# Reading the interface between a minibinder and BetI

The binder covers a mostly helical surface of BetI, a transcriptional regulator from Gammaproteobacteria. This surface offers a small nonpolar patch, bordered by positively charged side chains and a loop carrying an aspartate.

Target sequence: MVAGSATVGRRALAKEQRRQQLIDATIKCIAKKGLSSTTLADVAKEAGLSQGIVNLHFDSKDNLLYETLRYVSEDYDKQFMATYAQTSADPAACLLALIKMDLQPSICDAKKLAVWFAFWSEVKAVPTYQKLCAARERKYDDVLVDLAARIIDDGGYEDADASLVAKALGSLTDGLWLSCLVDPKSFDRQVALNTVKSYLRGIFPDHYLREPTA

Starting binder, 91 residues: SLEEKMEDLIKEFEKIAKFFMKLIEKAAKYANEKELRIIKKVIKFMKEQKEELLKASKEGNVEKMEEIAKIMLELMQEFYILYVKEIEEEE

Modelled complex:
Amino acid sequence: MVAGSATVGRRALAKEQRRQQLIDATIKCIAKKGLSSTTLADVAKEAGLSQGIVNLHFDSKDNLLYETLRYVSEDYDKQFMATYAQTSADPAACLLALIKMDLQPSICDAKKLAVWFAFWSEVKAVPTYQKLCAARERKYDDVLVDLAARIIDDGGYEDADASLVAKALGSLTDGLWLSCLVDPKSFDRQVALNTVKSYLRGIFPDHYLREPTA
Amino acid sequence: SLEEKMEDLIKEFEKIAKFFMKLIEKAAKYANEKELRIIKKVIKFMKEQKEELLKASKEGNVEKMEEIAKIMLELMQEFYILYVKEIEEEE
């Protein structure tokens, strides 16, 4: 029985392309007017589609918003895992590479950060957002803890605590993202990177007084 | 004439709506809870489009009537691909 596998593949691809079109439109709407003010009609207009079409792909505003958060999270995860895979043999270089990734223009962009902070602001009211965000935070925290622990062991930094270092780095980079969101015209990427490097030099001087190579 | 064109557009819409309801009935036989919610929204949207068509007809707004017919056709085509095609392939 041949069910036209090429036809099924094209249908699945077309459905994914339509859903992606709607997710991209949703990101734009959230960046312009905020998460709570975004309607399915706004998304349809932004995408150049009828609201009827939107309803075929997403059965509610909440469903569309959740799928948008999931997309943004998965996109970030892919970049994080790629950076980690490329550099993980040298934990000091890997840690710095991950920080550079967080601050690069394709990630640390005021529009994209507006979407992140919009979803973060709703986690108390929307348990499904909290579950997704918390799982991501645990995953990245575990990676940072592992990298810090390897640096501590390699350098004999007996006074350092890997968990505290990971928390400090995560908190610092979140704060730098917030600075970029709040006042993008004043945000300086090199100053942001130097802020993190200054912290790293203080706690791991044998690894960061000169920049580690990837 | 304008009146003839408007009558043709109403007929076109009715043809699309009738066929679309047949597709909906087929999909509903196999629909899970999520798909039934989608179907209810589709039916509500179709009723709203009929109301807009009749309003545009009263206003003599042929351009709007053409837009409504296009919206209905595109919606029906997308609904078929997403919710009906596999059912028909198994029959």

The binder's second and third helices face the target's Gly52, Ile53, Leu56 and His57. The second also meets target Asp59, while the third runs past target Arg11, Lys15 and Arg18. All structures and outcomes here are computed predictions, with no experimental measurement behind them.

Each candidate makes one or two swaps in the binder and is compared with the incumbent, the best design so far.

## 1. Positions 74 and 78

With aspartate in place of Glu74 and arginine in place of Glu78, predicted binding is far weaker. On the third helix, Glu78 forms a salt bridge with target Arg18, hydrogen-bonds to target His57 and rests against target Ile53 and Leu56. Glu74 only grazes that isoleucine. The candidate cannot be placed reliably, so its contacts are unknown. Charge repulsion at position 78 is a plausible cause, though neither swap is tested alone. The starting design remains the incumbent.

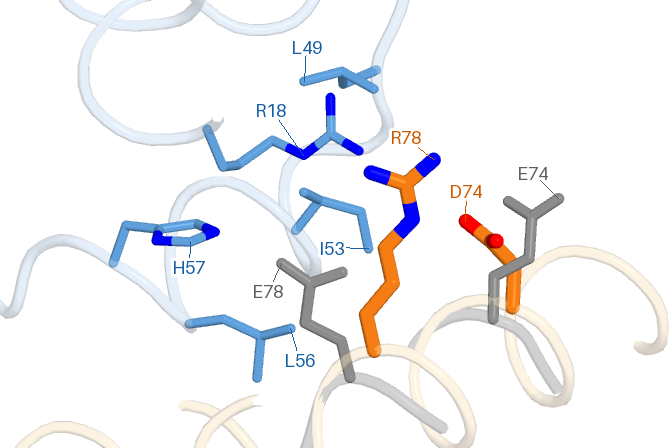
Arginine in place of Glu78 and aspartate in place of Glu74, with old side chains gray, new ones orange, and target Arg18, Leu49, Ile53, Leu56 and His57 blue. Throughout, dashed lines are the polar contacts of just the one model drawn; some don't hold up in repeat predictions, and the text doesn't count them.

## 2. Position 82

Lysine in place of Leu82 is computed to be unfavorable. This third-helix leucine nestles against target Lys15, Leu56 and His57, whereas lysine keeps only the Leu56 contact. Binder Lys41 gains a contact with target Asn55, but binder Ile71 leaves target Ser50, and binder Glu86 loses its salt bridge to target Arg11. A positive charge probably fits poorly so near the target's own lysine. Leucine stays.

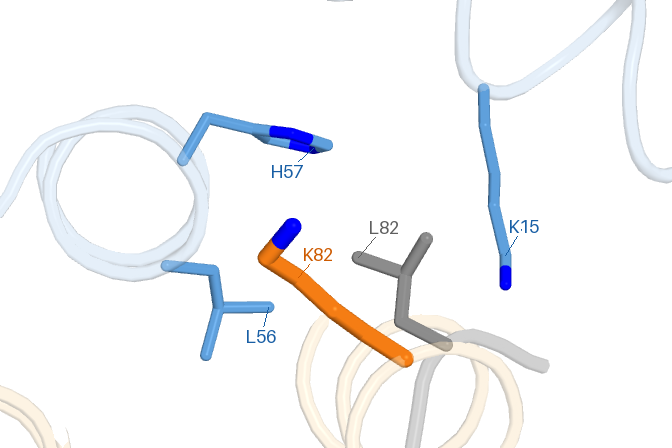
Lysine in place of Leu82, beside target Lys15, Leu56 and His57.

## 3. Position 45

Tyrosine in place of Phe45 leaves predicted binding about the same. Either ring reaches from the second helix to target Gly52, whose lack of a side chain allows close approach. The added hydroxyl finds no apparent partner, and the incumbent keeps phenylalanine.

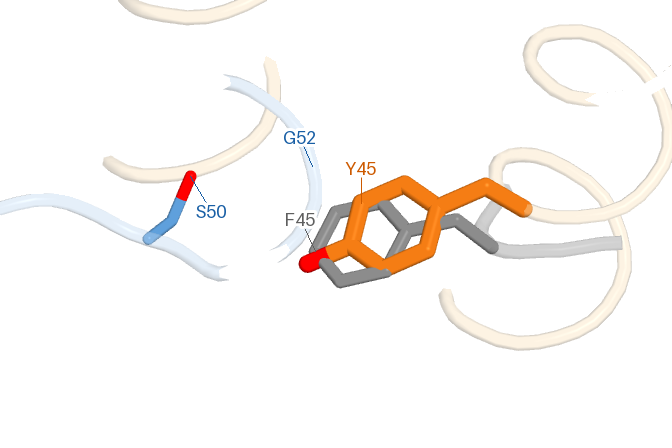
Tyrosine in place of Phe45, near target Ser50 and Gly52.

## 4. Positions 41 and 75

With tyrosine in place of Lys41 and glutamate in place of Leu75, the modelled interface deteriorates. On the second helix, position 41 trades a hydrogen bond to the backbone of target Asp59 for one to target Asn55, and binder Lys34 also loses touch with that aspartate. On the third, Leu75 covers target Gly52, Ile53 and Leu56, but glutamate misses the isoleucine. Burying a charge on this nonpolar patch is probably costly, although either swap could be responsible. Neither is kept.

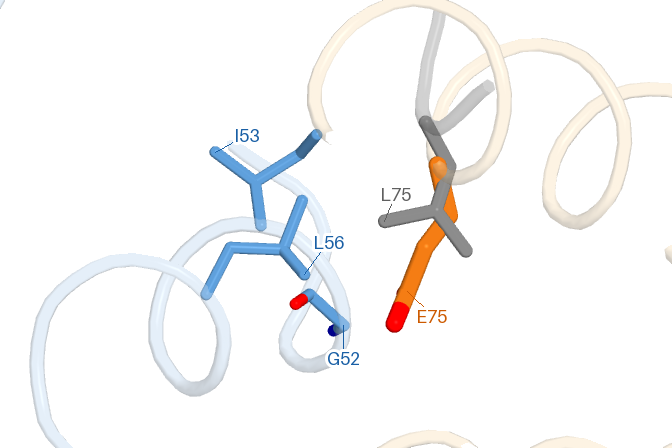
Glutamate in place of Leu75, with target Gly52, Ile53 and Leu56.

## 5. Positions 34 and 85

A candidate with arginine in place of Lys34 and alanine in place of Lys85 is predicted to bind better. Lys34, on the second helix, simply leans on target Asp59. Arginine forms a salt bridge with it and hydrogen-bonds to the backbone of target His57, despite lying near the positive target Arg19.

On the third helix, alanine touches target Arg11 without lysine's like charge, and that arginine's salt bridge shifts from binder Glu86 to Glu89. Added bonding and relieved repulsion may both help. This candidate becomes the incumbent.

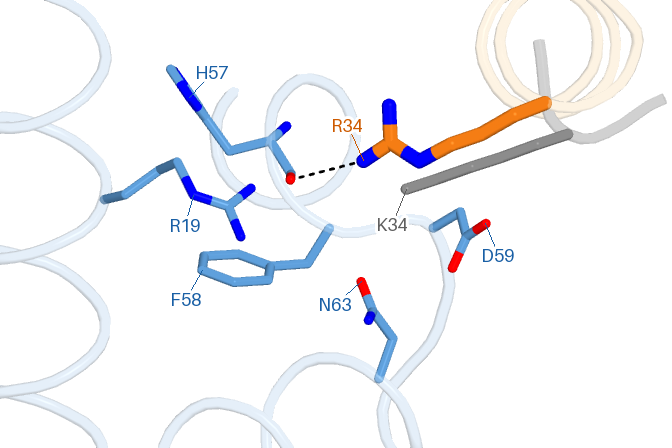
Arginine in place of Lys34, among target Arg19, His57, Phe58, Asp59 and Asn63.

## 6. Position 76

With lysine in place of Met76, the modelled interaction is essentially unchanged. Although the position lies on the third helix, neither side chain makes lasting contact with the target, which probably explains the indifference. Methionine is retained.

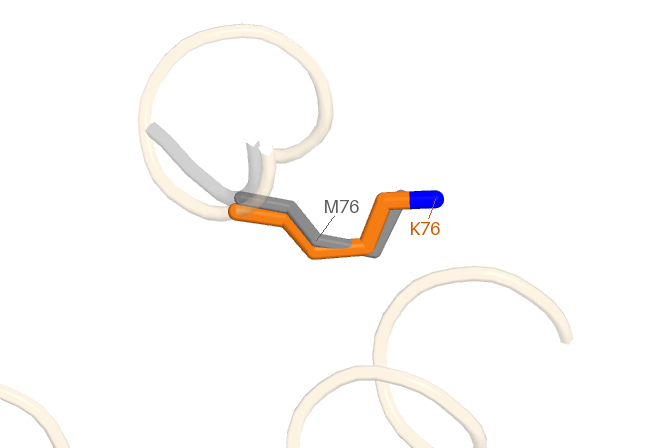
Lysine in place of Met76, with no target residue close enough to draw.

## 7. Positions 42 and 78

With tryptophan in place of Val42 and leucine in place of Glu78, the modelled interaction gets much weaker. No trustworthy bound arrangement emerges, so only the old contacts can guide us. Val42, on the second helix, brushes target Leu56, and a bulky indole might crowd that spot. Leucine cannot reproduce glutamate's polar bonds to target Arg18 and His57. Either problem could contribute, and both swaps are dropped.

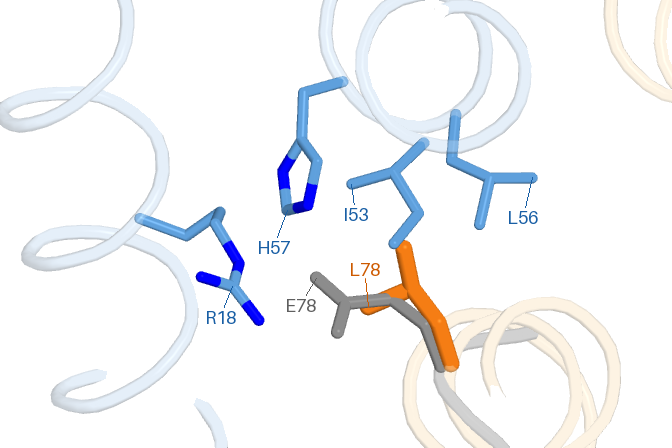
Leucine in place of Glu78, with the candidate overlaid on the incumbent's pose beside target Arg18, Ile53, Leu56 and His57.

## 8. Positions 45 and 86

Tyrosine in place of Phe45, now with alanine in place of Glu86, makes little difference to predicted binding. The ring again lies against target Gly52. In this incumbent, Glu86 only skims target Arg11, as does alanine, so there seems to be little to lose. The incumbent stands.

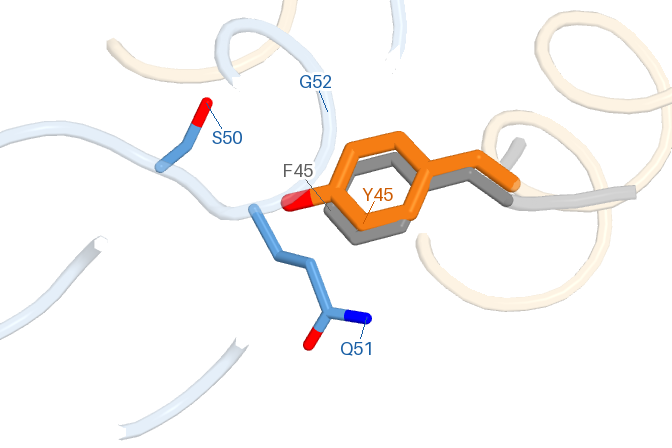
Tyrosine in place of Phe45, alongside target Ser50, Gln51 and Gly52.

## 9. Positions 82 and 86

With proline in place of both Leu82 and Glu86, the binder is predicted to bind worse. Neither proline holds a target contact, so leucine's packing against target Lys15, Leu56 and His57 disappears. Binder Tyr83 also loses its hydrogen bond to the backbone of target Leu56. Proline lacks the amide hydrogen that a helix relies on, so the pair may distort the third helix. Both are discarded.

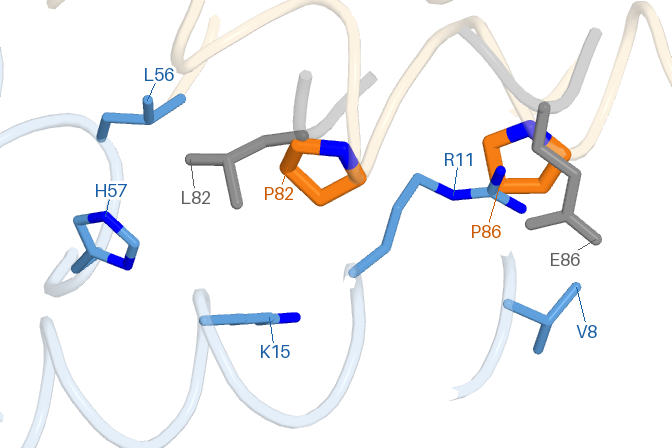
Prolines in place of Leu82 and Glu86, with target Val8, Arg11, Lys15, Leu56 and His57.

## 10. Positions 34 and 78

Histidine in place of Arg34, together with glutamine in place of Glu78, is computed to be unfavorable. Histidine hydrogen-bonds to target Asp59 but lacks arginine's salt bridge and backbone bond. Glutamine touches only target Ile53, giving up target Arg18, Leu56 and His57. A new contact between binder Lys41 and target Asp59 does not make up the difference. Since glutamine resembles glutamate in shape, the missing charge may matter, though the two swaps cannot be separated. Neither goes forward.

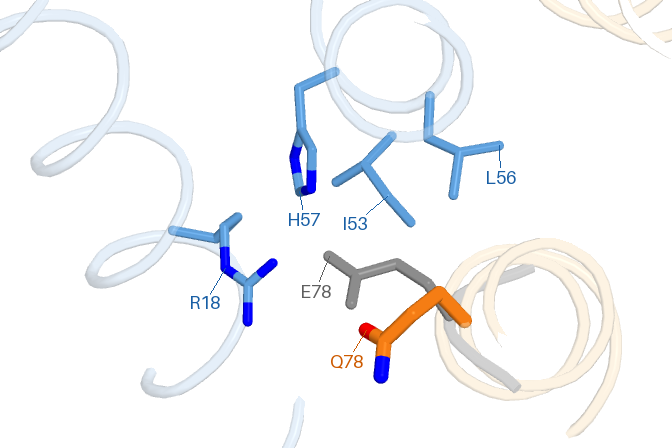
Glutamine in place of Glu78, near target Arg18, Ile53, Leu56 and His57.

## 11. Position 41

With asparagine in place of Lys41, the modelled interface improves. Asparagine preserves the hydrogen bond to the backbone of target Asp59 and adds packing against target Asn55. The earlier tyrosine also reached Asn55 but gave up that backbone bond, which suggests that a short amide suits the spacing between the two partners. Asn41 joins the incumbent.

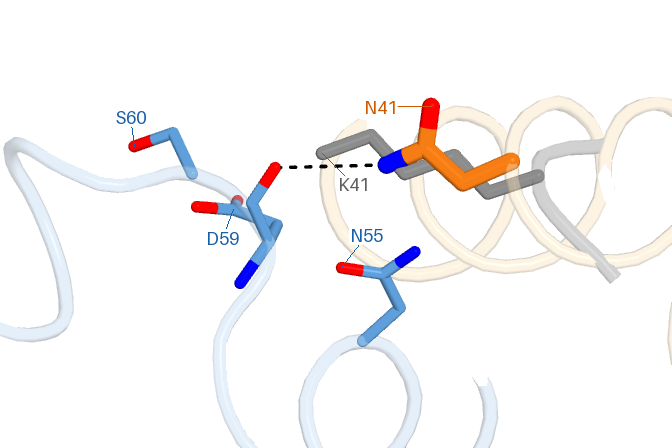
Asparagine in place of Lys41, beside target Asn55, Asp59 and Ser60.

## 12. Positions 19 and 74

With aspartate in place of both Phe19 and Glu74, predicted binding holds about level. Position 19, on the first helix, has no persistent target contact, and either acid at 74 merely grazes target Ile53. Neither swap is kept, but tolerance of Asp74 points to binder Arg78 as the likely problem in candidate 1.

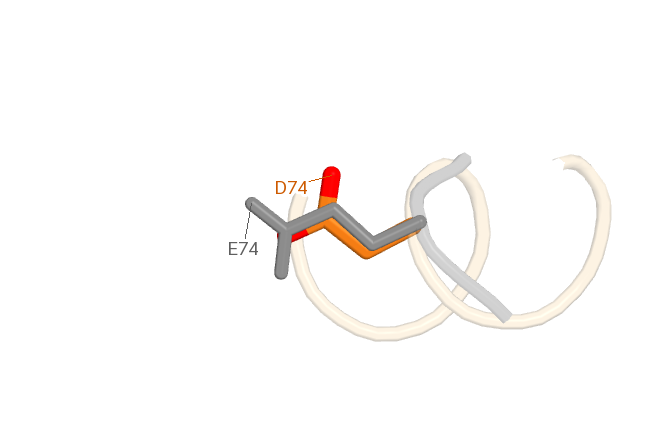
Aspartate in place of Glu74, with no target residue near enough to show.

## 13. Positions 30 and 81

With histidine in place of Tyr30 and glutamate in place of Ile81, predicted binding is stronger. Position 30, on the first helix, makes no regular target contact before or after. On the third helix, Ile81 rests against target Arg11, and glutamate turns that contact into a salt bridge. This charge pairing is a plausible explanation, although an indirect effect of histidine cannot be excluded. Both swaps enter the incumbent.

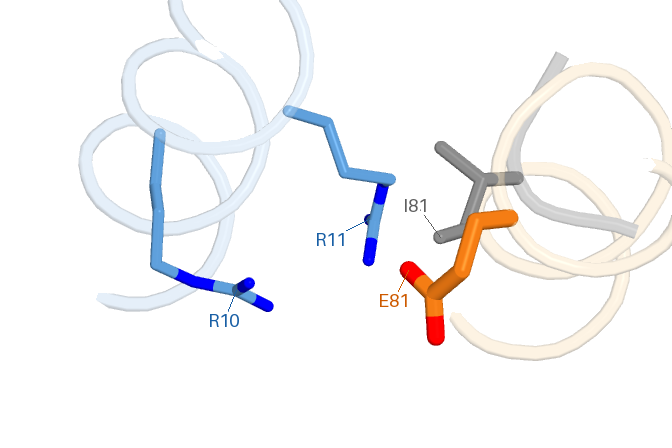
Glutamate in place of Ile81, with target Arg10 and Arg11.

## 14. Positions 47 and 70

Glutamate in place of Lys47 and arginine in place of Lys70 are together computed to be roughly neutral. These positions, on the second and third helices respectively, have no consistent target partner in either design, so even a charge reversal appears to be tolerated. The incumbent is unchanged.

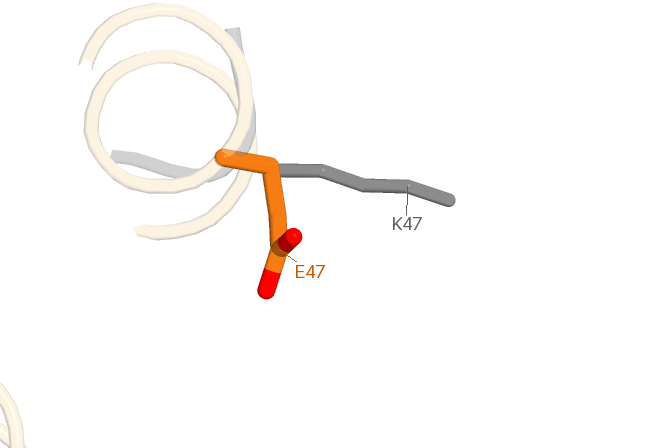
Glutamate in place of Lys47, with no target residue within drawing range.

## 15. Positions 46 and 90

With isoleucine in place of Met46 and lysine in place of Glu90, the candidate is predicted to bind about as well. Position 46 lies on the second helix and position 90 at the end of the third. Neither engages the target steadily, before or after, and the swaps are set aside.

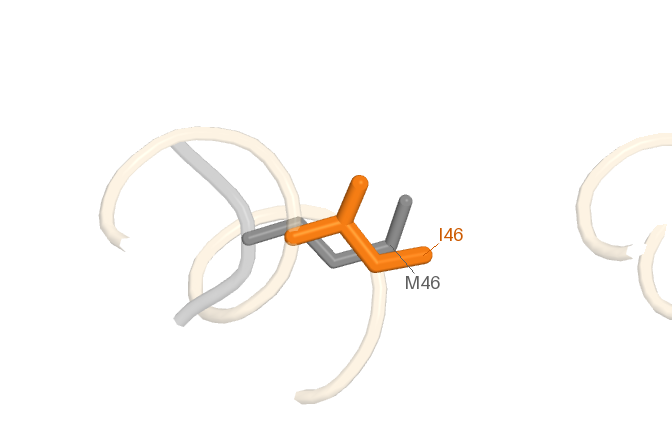
Isoleucine in place of Met46, with no target residue close enough to appear.

## 16. Positions 47 and 81

With glutamate in place of Lys47 and phenylalanine in place of Glu81, the modelled interaction gets weaker. Phenylalanine lies against target Arg11 and Ala14 but cannot form glutamate's salt bridge. Glu47 still has no target partner and appeared harmless in candidate 14, so the loss probably comes from position 81, where charge seems more valuable than nonpolar packing. Neither swap is adopted.

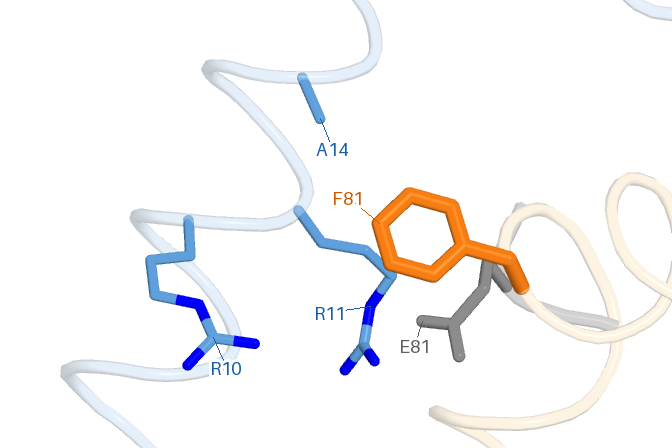
Phenylalanine in place of Glu81, near target Arg10, Arg11 and Ala14.

## What this surface wants from a binder

Candidate 13 is the best design overall and is predicted to bind far better than the start. It carries His30, Arg34, Asn41, Glu81 and Ala85.

Final sequence: SLEEKMEDLIKEFEKIAKFFMKLIEKAAKHANERELRIIKNVIKFMKEQKEELLKASKEGNVEKMEEIAKIMLELMQEFYELYVAEIEEEE

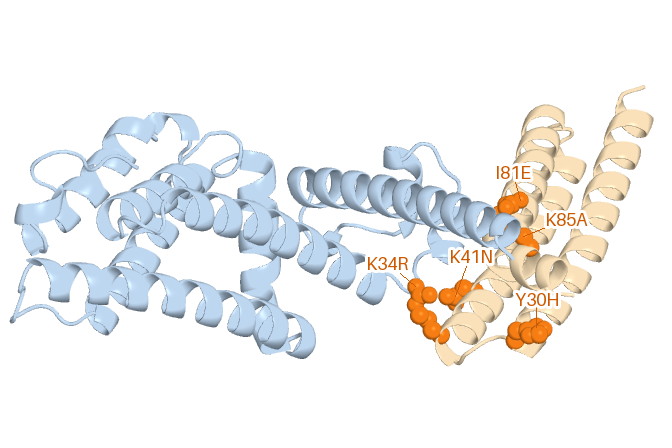
The whole final complex, with the target pale blue, the binder pale orange and side chains that differ from the start as orange spheres.

The predictions favor a nonpolar center. Binder Ile38, Leu75, Phe79 and Leu82 surround target Leu56, whose backbone accepts a hydrogen bond from binder Tyr83. Binder Ile71 meets target Ser50, and either phenylalanine or tyrosine at 45 covers target Gly52. Positions 38, 71, 79 and 83 are never varied, so their roles rest on modelled contacts alone.

Toward the basic edge, the predictions favor acids: binder Glu78 for target Arg18 and His57, and binder Glu81 and Glu89 for target Arg11, with a small neutral residue at 85.

Around target Asp59, they favor hydrogen-bond donors. Binder Asn41 bonds to its backbone and binder Arg37 pairs with its charge. Binder Arg34 holds the backbone of target His57, although its own salt bridge is absent from the final model.

The predictions argue against removing the negative charge at 78 or 81, charging the leucine sites at 75 and 82, or putting prolines in the third helix, though most of this evidence comes from paired swaps.